The target is a DUF6794 domain-containing protein.

Target sequence: MSDEKNTKLPETVDEAVSQILDGMSADDKKSLKNTQKKDLIKFHFGWGMGIRNGFGLWNPDSPLLKSMGEVHPDDASGVIIEAVWKKLQEK

Starting nanobody, numbered sequentially along its chain: QVQLQESGGGLVQPGGSLRLSCAASGFTLSDYESRWYRQAPGEEREFVAFINQKSTLINYADSVKGRFTISRDNGKNTLYLQMNSLKPEDTAVYFCVANRPLSDPSWGQGTQVTVSS

Every structure and binding effect described here is a computed prediction, not a measurement.

What happens when the binder takes L57Y and I58Y in CDR2, together with L102H in CDR3? The design is predicted to bind worse, so the starting nanobody remains the incumbent, the best so far. Binder L57 rests against target L9, G54 and F55, whereas tyrosine meets target Q19 instead, and position 58 loosens its contact with target T7. Binder L102 nestles among target D28, S31, L32, F43 and W47; histidine keeps only D28 and F43. Both leucines plausibly suit these largely nonpolar surfaces better than the rings do.

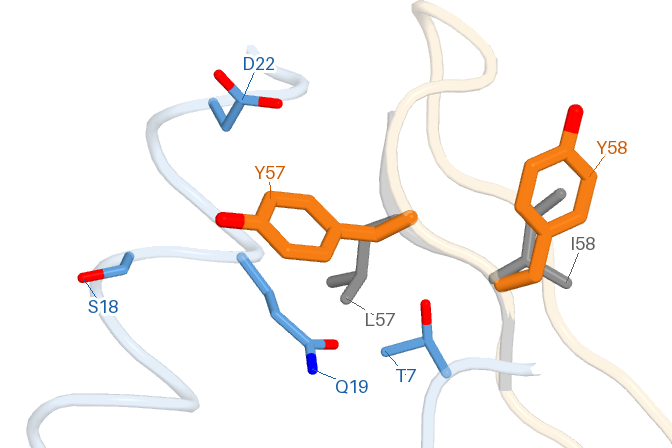
L57Y and I58Y near target T7, Q19 and D22, with the old binder overlaid on the new pose: old side chains gray, new ones orange, target residues blue. Only one of the repeated predictions is pictured each time, with dashes for its possible hydrogen bonds; the description keeps to bonds found in a majority of the models.

How does CDR3 respond to N99D and P101T? This design scores far below the incumbent. Binder N99 only grazes target G46 and W47, but binder P101 lies against target M24 and W47. No reliable bound structure emerges for the mutant, so we can only suspect the loss of proline's rigid, nonpolar ring or the added negative charge.

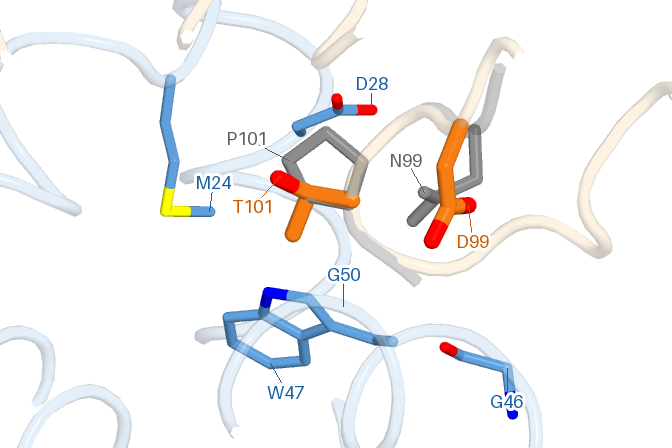
P101T and N99D beside target M24, G46 and W47.

What about F50H in CDR2 with R100W in CDR3? The pair is predicted to impair binding severely and is dropped. Binder F50 covers target G50, N53 and G54, while binder R100 hydrogen-bonds to target S25 and forms a salt bridge with target D28. The mutant's placement is uncertain, but histidine offers a smaller, more polar ring, and tryptophan has no charge to pair with aspartate.

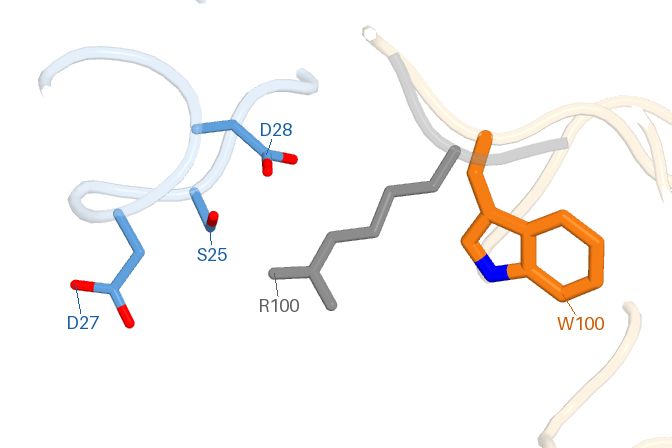
R100W with target S25, D27 and D28.

Suppose we make R35Y in CDR1 and N99Q in CDR3: what follows? The design is predicted to bind better and becomes the incumbent. Both original residues merely brush the target. Now binder Y35 leans on target G50 and hydrogen-bonds to its backbone, while the longer Q99 reaches the backbone of target G46. Glycines leave a helix's backbone accessible, which may favor these side chains, though their contributions cannot be separated. Binder T56 also gains a hydrogen bond to target Q19.

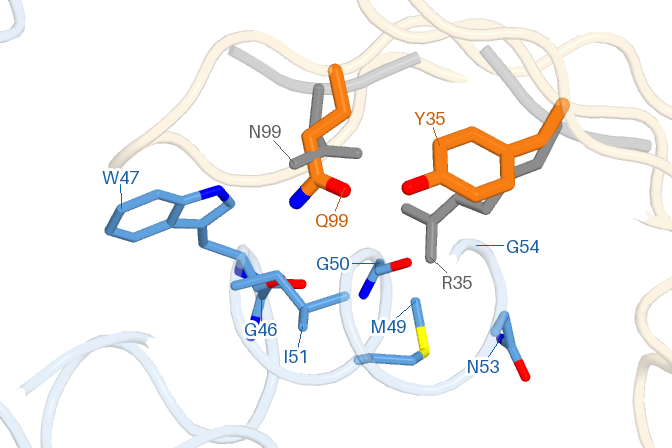
R35Y and N99Q along target G46, G50 and N53.

Where do S55Y and N59W in CDR2 take us? The design underperforms badly in silico, and the incumbent stands. Position 55 has no lasting contact before or after. Tryptophan at 59 still touches target L9 and adds target G56, but gives up asparagine's hydrogen bond to the backbone of target N53. Binder Q53 and K54 also lose their backbone partners, target G23 and D22, suggesting that the added bulk displaces the loop.

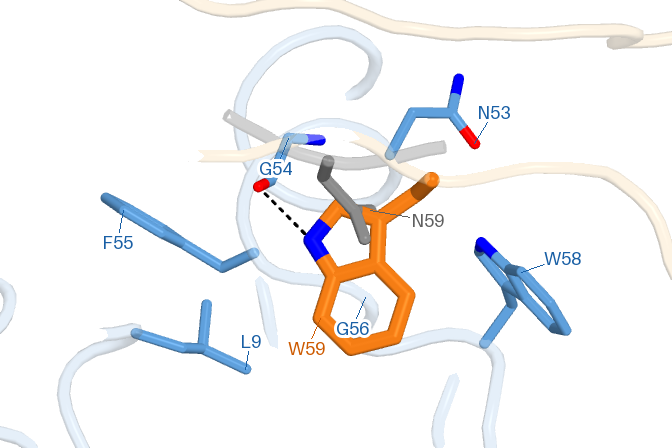
N59W among target L9, N53 and G56.

What if Y35R restores the arginine while P101G and D104P alter CDR3? This combination is predicted to bind far worse and is set aside. It removes the tyrosine bonded to target G50 and the proline lying on target M24 and W47; binder D104 only skims target G46. With no dependable model of the complex, a change in loop shape from the new glycine and proline remains a guess.

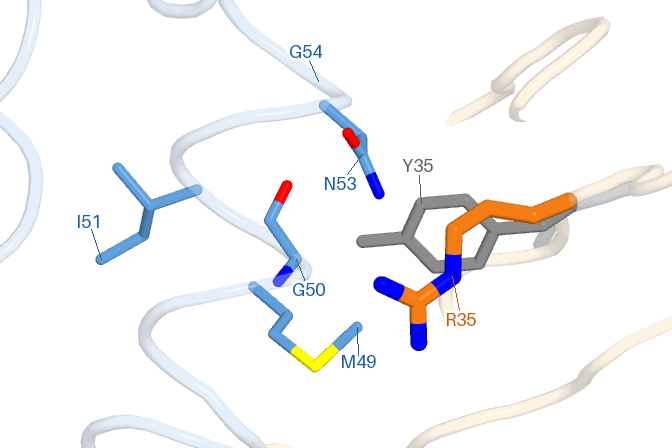
Y35R near target M49, G50 and N53.

How does CDR2 fare with F50L, L57G and N59W? It scores far below the incumbent, with no trustworthy binding arrangement. The mutations take away the ring over target G54, the leucine against target L9, P10 and F55, and the amide bonded to target N53. Any of these losses could matter.

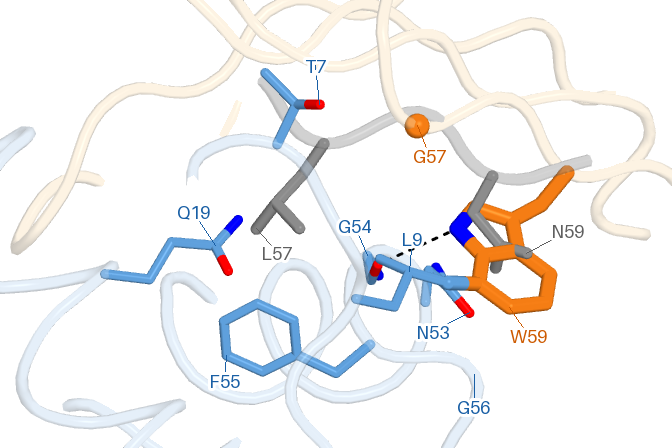
N59W and L57G with target L9, N53 and F55.

And F50D with Q99Y? These are also predicted to impair binding greatly, and neither is kept. The new contacts cannot be assigned with confidence. Aspartate may put an unpartnered charge where phenylalanine covers target G54, and tyrosine may be too bulky where glutamine bonds to the backbone of target G46.

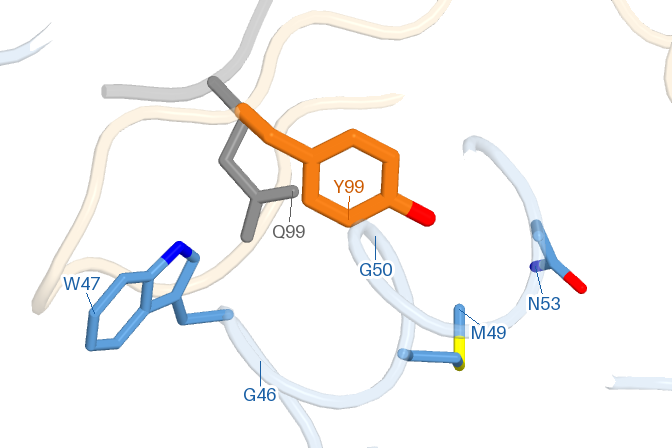
Q99Y facing target G46, W47 and G50.

What comes of the neighboring mutations L102V and S103W? Predicted binding is about the same, so the incumbent stays. Valine retains target D28, L32, F43 and W47, missing only S31. Serine at 103 hardly reaches the target, whereas tryptophan hydrogen-bonds to target D28. Meanwhile, binder T56 and Q99 lose their hydrogen bonds, so gains and losses may cancel.

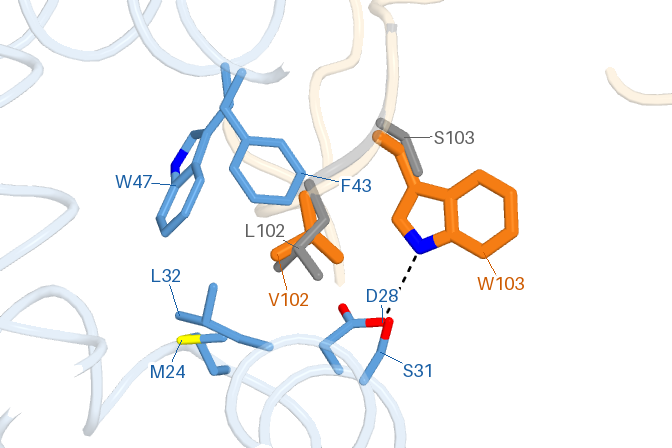
L102V and S103W by target D28, L32, F43 and W47.

What do I58G and P101H do? They make a poorer predicted binder and are discarded. Position 58 stays at the fringe, near target T7 and L9. Histidine at 101 keeps target M24 and W47 and even adds target G23, although binder T56 loses its bond to target Q19. The contacts do not clearly explain the decline; proline's restraint on the loop may count.

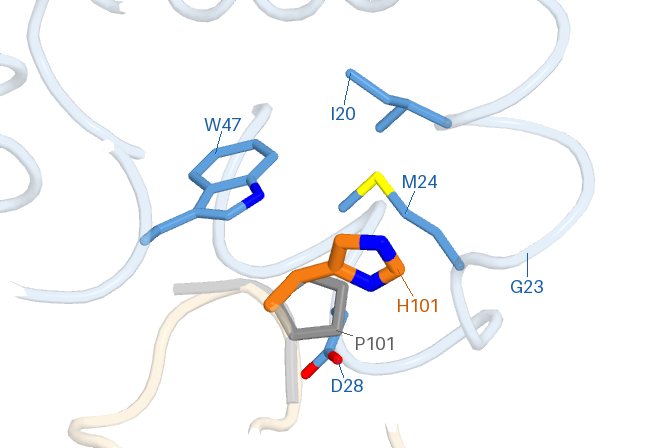
P101H next to target G23, M24 and W47.

How do L57M, I58V and S103L compare? The design scores about level with the incumbent and does not replace it. Methionine covers the same target L9, P10 and F55 as leucine, consistent with their similar nonpolar character. Binder V58 gains a backbone hydrogen bond to target T7, position 103 remains peripheral, and binder T56 and Q99 lose their hydrogen bonds.

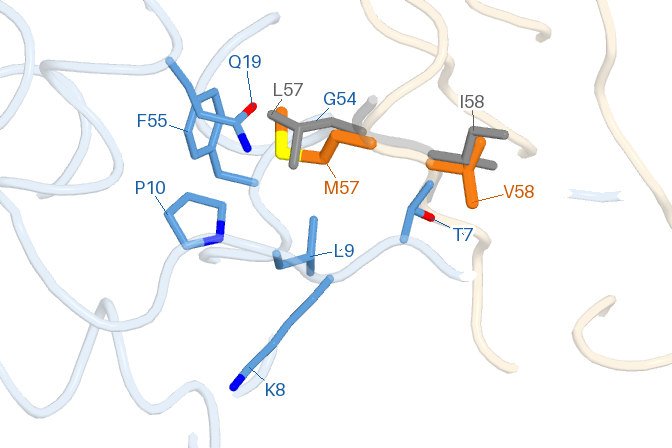
L57M and I58V alongside target T7, L9, P10 and F55.

What should we expect from R100H with L102D? The design is predicted to bind much worse and goes no further. It has no credible bound structure, but chemistry suggests a reason. Histidine is mostly neutral, a weak substitute for arginine opposite target D28. Aspartate would bring a negative charge near that same acid, where leucine lies against the hydrophobic target residues L32, F43 and W47.

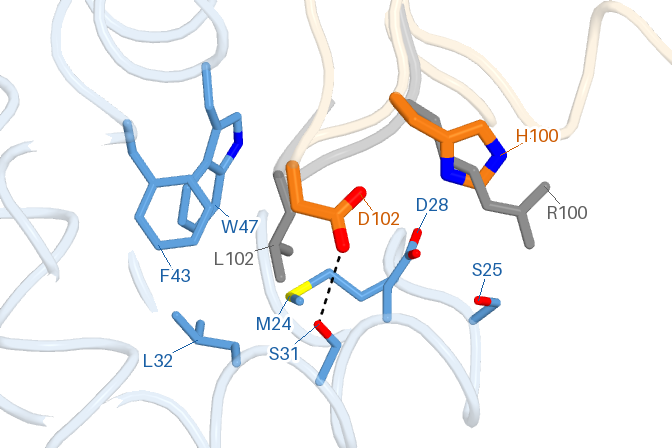
L102D and R100H around target S25, D28, F43 and W47.

Now take Y35S, T56N and L102M: which way does the prediction move? The design outperforms the incumbent in silico and takes its place. Serine at 35 abandons the contacts with target G50, so those appear dispensable here. Binder N56 keeps a hydrogen bond to target Q19 and adds another through its own backbone, while M102 touches the same target residues as leucine. The extra bond or methionine's flexible fit could help, but neither is tested alone.

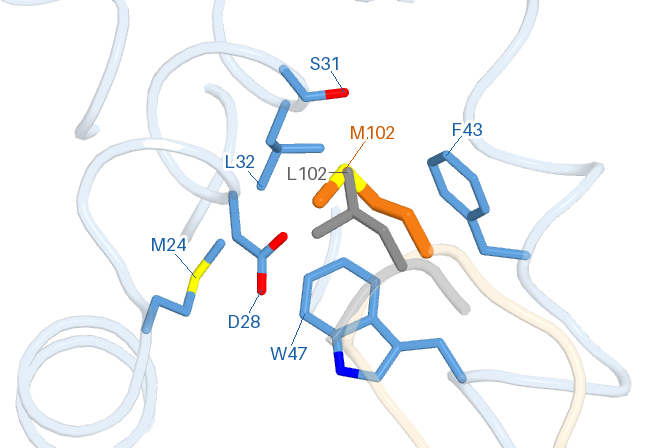
L102M amid target D28, S31, L32, F43 and W47.

What is the effect of E33W in CDR1 with S55G in CDR2? The pair is predicted to improve binding, and both are carried forward. Glutamate at 33 scarcely meets target W47, whereas tryptophan spreads across target I20, W47, G50, I51 and F55. Position 55 still has no stable contact, and binder K54 and N56 lose their hydrogen bonds to target D22 and Q19. Filling a hydrophobic patch probably outweighs those losses, though glycine may also help the loop settle.

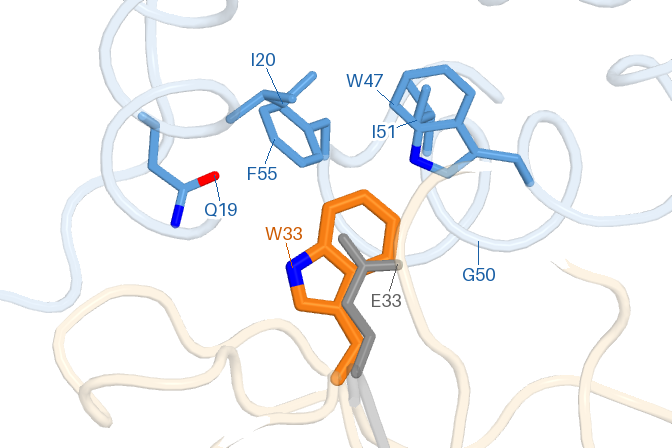
E33W with target I20, W47, G50, I51 and F55.

Where do L57V, S103R and P105A leave us? Predicted binding is essentially unchanged, and so is the incumbent. Valine preserves leucine's contacts with target L9, P10, Q19 and F55. Arginine turns the marginal position 103 into a salt-bridge partner for target D28, but alanine forfeits proline's contacts with target G46 and M49. These changes may offset each other.

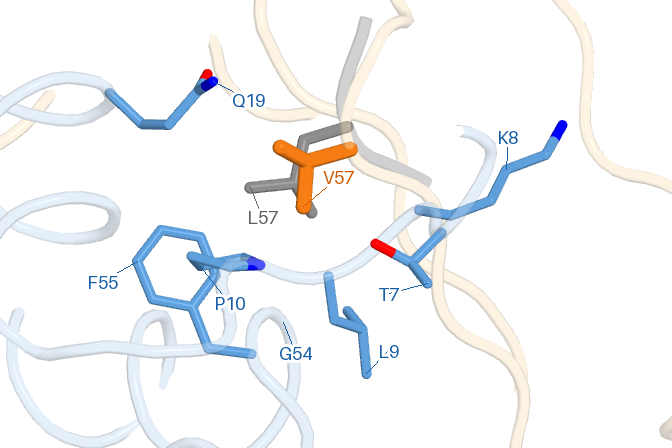
L57V against target L9, P10, Q19 and F55.

What about the aromatic pair F50W and P101Y? The result is a far poorer predicted binder, which is not retained. Binder W50 adds target F55 to its contact with G54. Binder Y101 keeps target M24 and W47, adds I20 and G23, and bonds to the I20 backbone. Yet binder W33 and L57 both lose target F55, and L57 also loses target P10. Perhaps the larger rings gain their contacts by disturbing well-fitted neighbors.

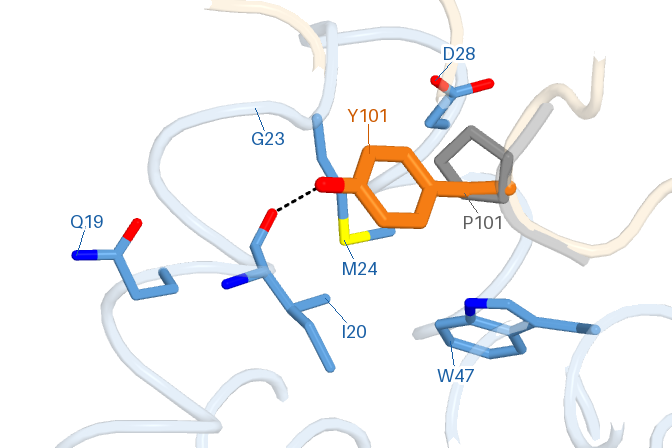
P101Y close to target I20, G23, M24 and W47.

How do W33M and Q53H turn out? The design scores far below the incumbent, which holds. Histidine at 53 reproduces glutamine's packing and hydrogen bond with target G23. Methionine at 33, however, only brushes target W47 and leaves the rest of tryptophan's patch. That points to position 33 as the likelier cause: being nonpolar seems insufficient without a broad ring.

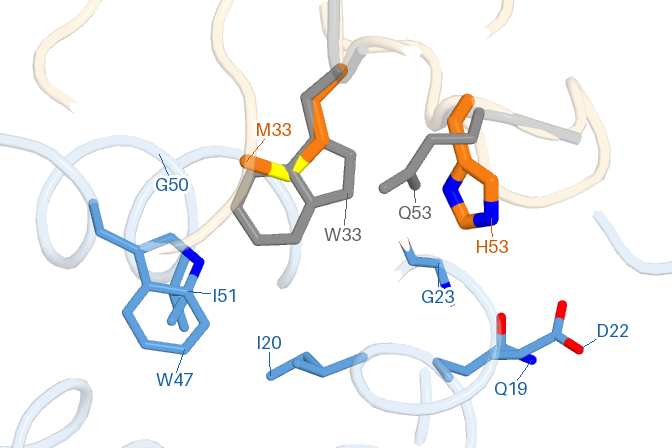
W33M and Q53H near target I20, G23, W47 and I51.

And what of W33Y with M102L and S103G? This design underperforms in silico and is not adopted. Tyrosine retains target W47 and G50 but misses I20, I51 and F55. Leucine at 102 keeps target L32, F43 and W47 while trading M24 and D28 for S31, and position 103 stays marginal. The smaller ring is a plausible cause, although the other mutations may contribute.

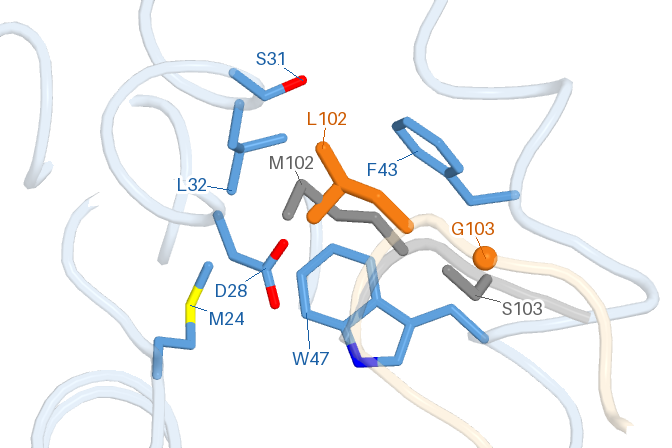
M102L and S103G beside target M24, D28, S31 and W47.

The best design overall is the incumbent established by E33W and S55G. It also carries R35S, T56N, N99Q and L102M relative to the starting nanobody. Its interface is modelled with confidence, and it is predicted to bind far better than the start.

Final sequence: QVQLQESGGGLVQPGGSLRLSCAASGFTLSDYWSSWYRQAPGEEREFVAFINQKGNLINYADSVKGRFTISRDNGKNTLYLQMNSLKPEDTAVYFCVAQRPMSDPSWGQGTQVTVSS

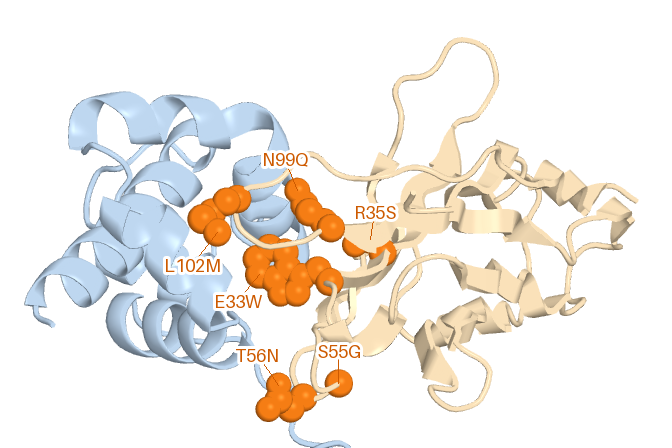
The whole final complex, with the target pale blue, the binder pale orange and side chains that differ from the start as orange spheres.

So what does this target want from a binder? The predictions favor well-fitted nonpolar side chains around target W47. That means tryptophan at binder position 33, reaching toward target I20 and I51; proline at 101, against target M24; and methionine or a similar aliphatic residue at 102, against target L32 and F43. At binder position 57, leucine, methionine or valine can cover target L9, P10 and F55.

Around this core, the favored designs keep binder R100 paired with target D28 and binder F50 over target G54. Binder Q53, N59 and Q99 hydrogen-bond to the target backbone at G23, N53 and G46, respectively, while the binder's framework residues Y37 and F47, never varied, meet target N53. Binder position 103 appears tolerant.

Since the mutations come in groups, the warnings are inferences. The predictions argue against shrinking binder W33, replacing F50, R100 or P101, putting acidic or polar residues at 102, and crowding 57 or 59 with large rings. They favor side chains that fit without displacing their neighbors over those that simply touch more of the target.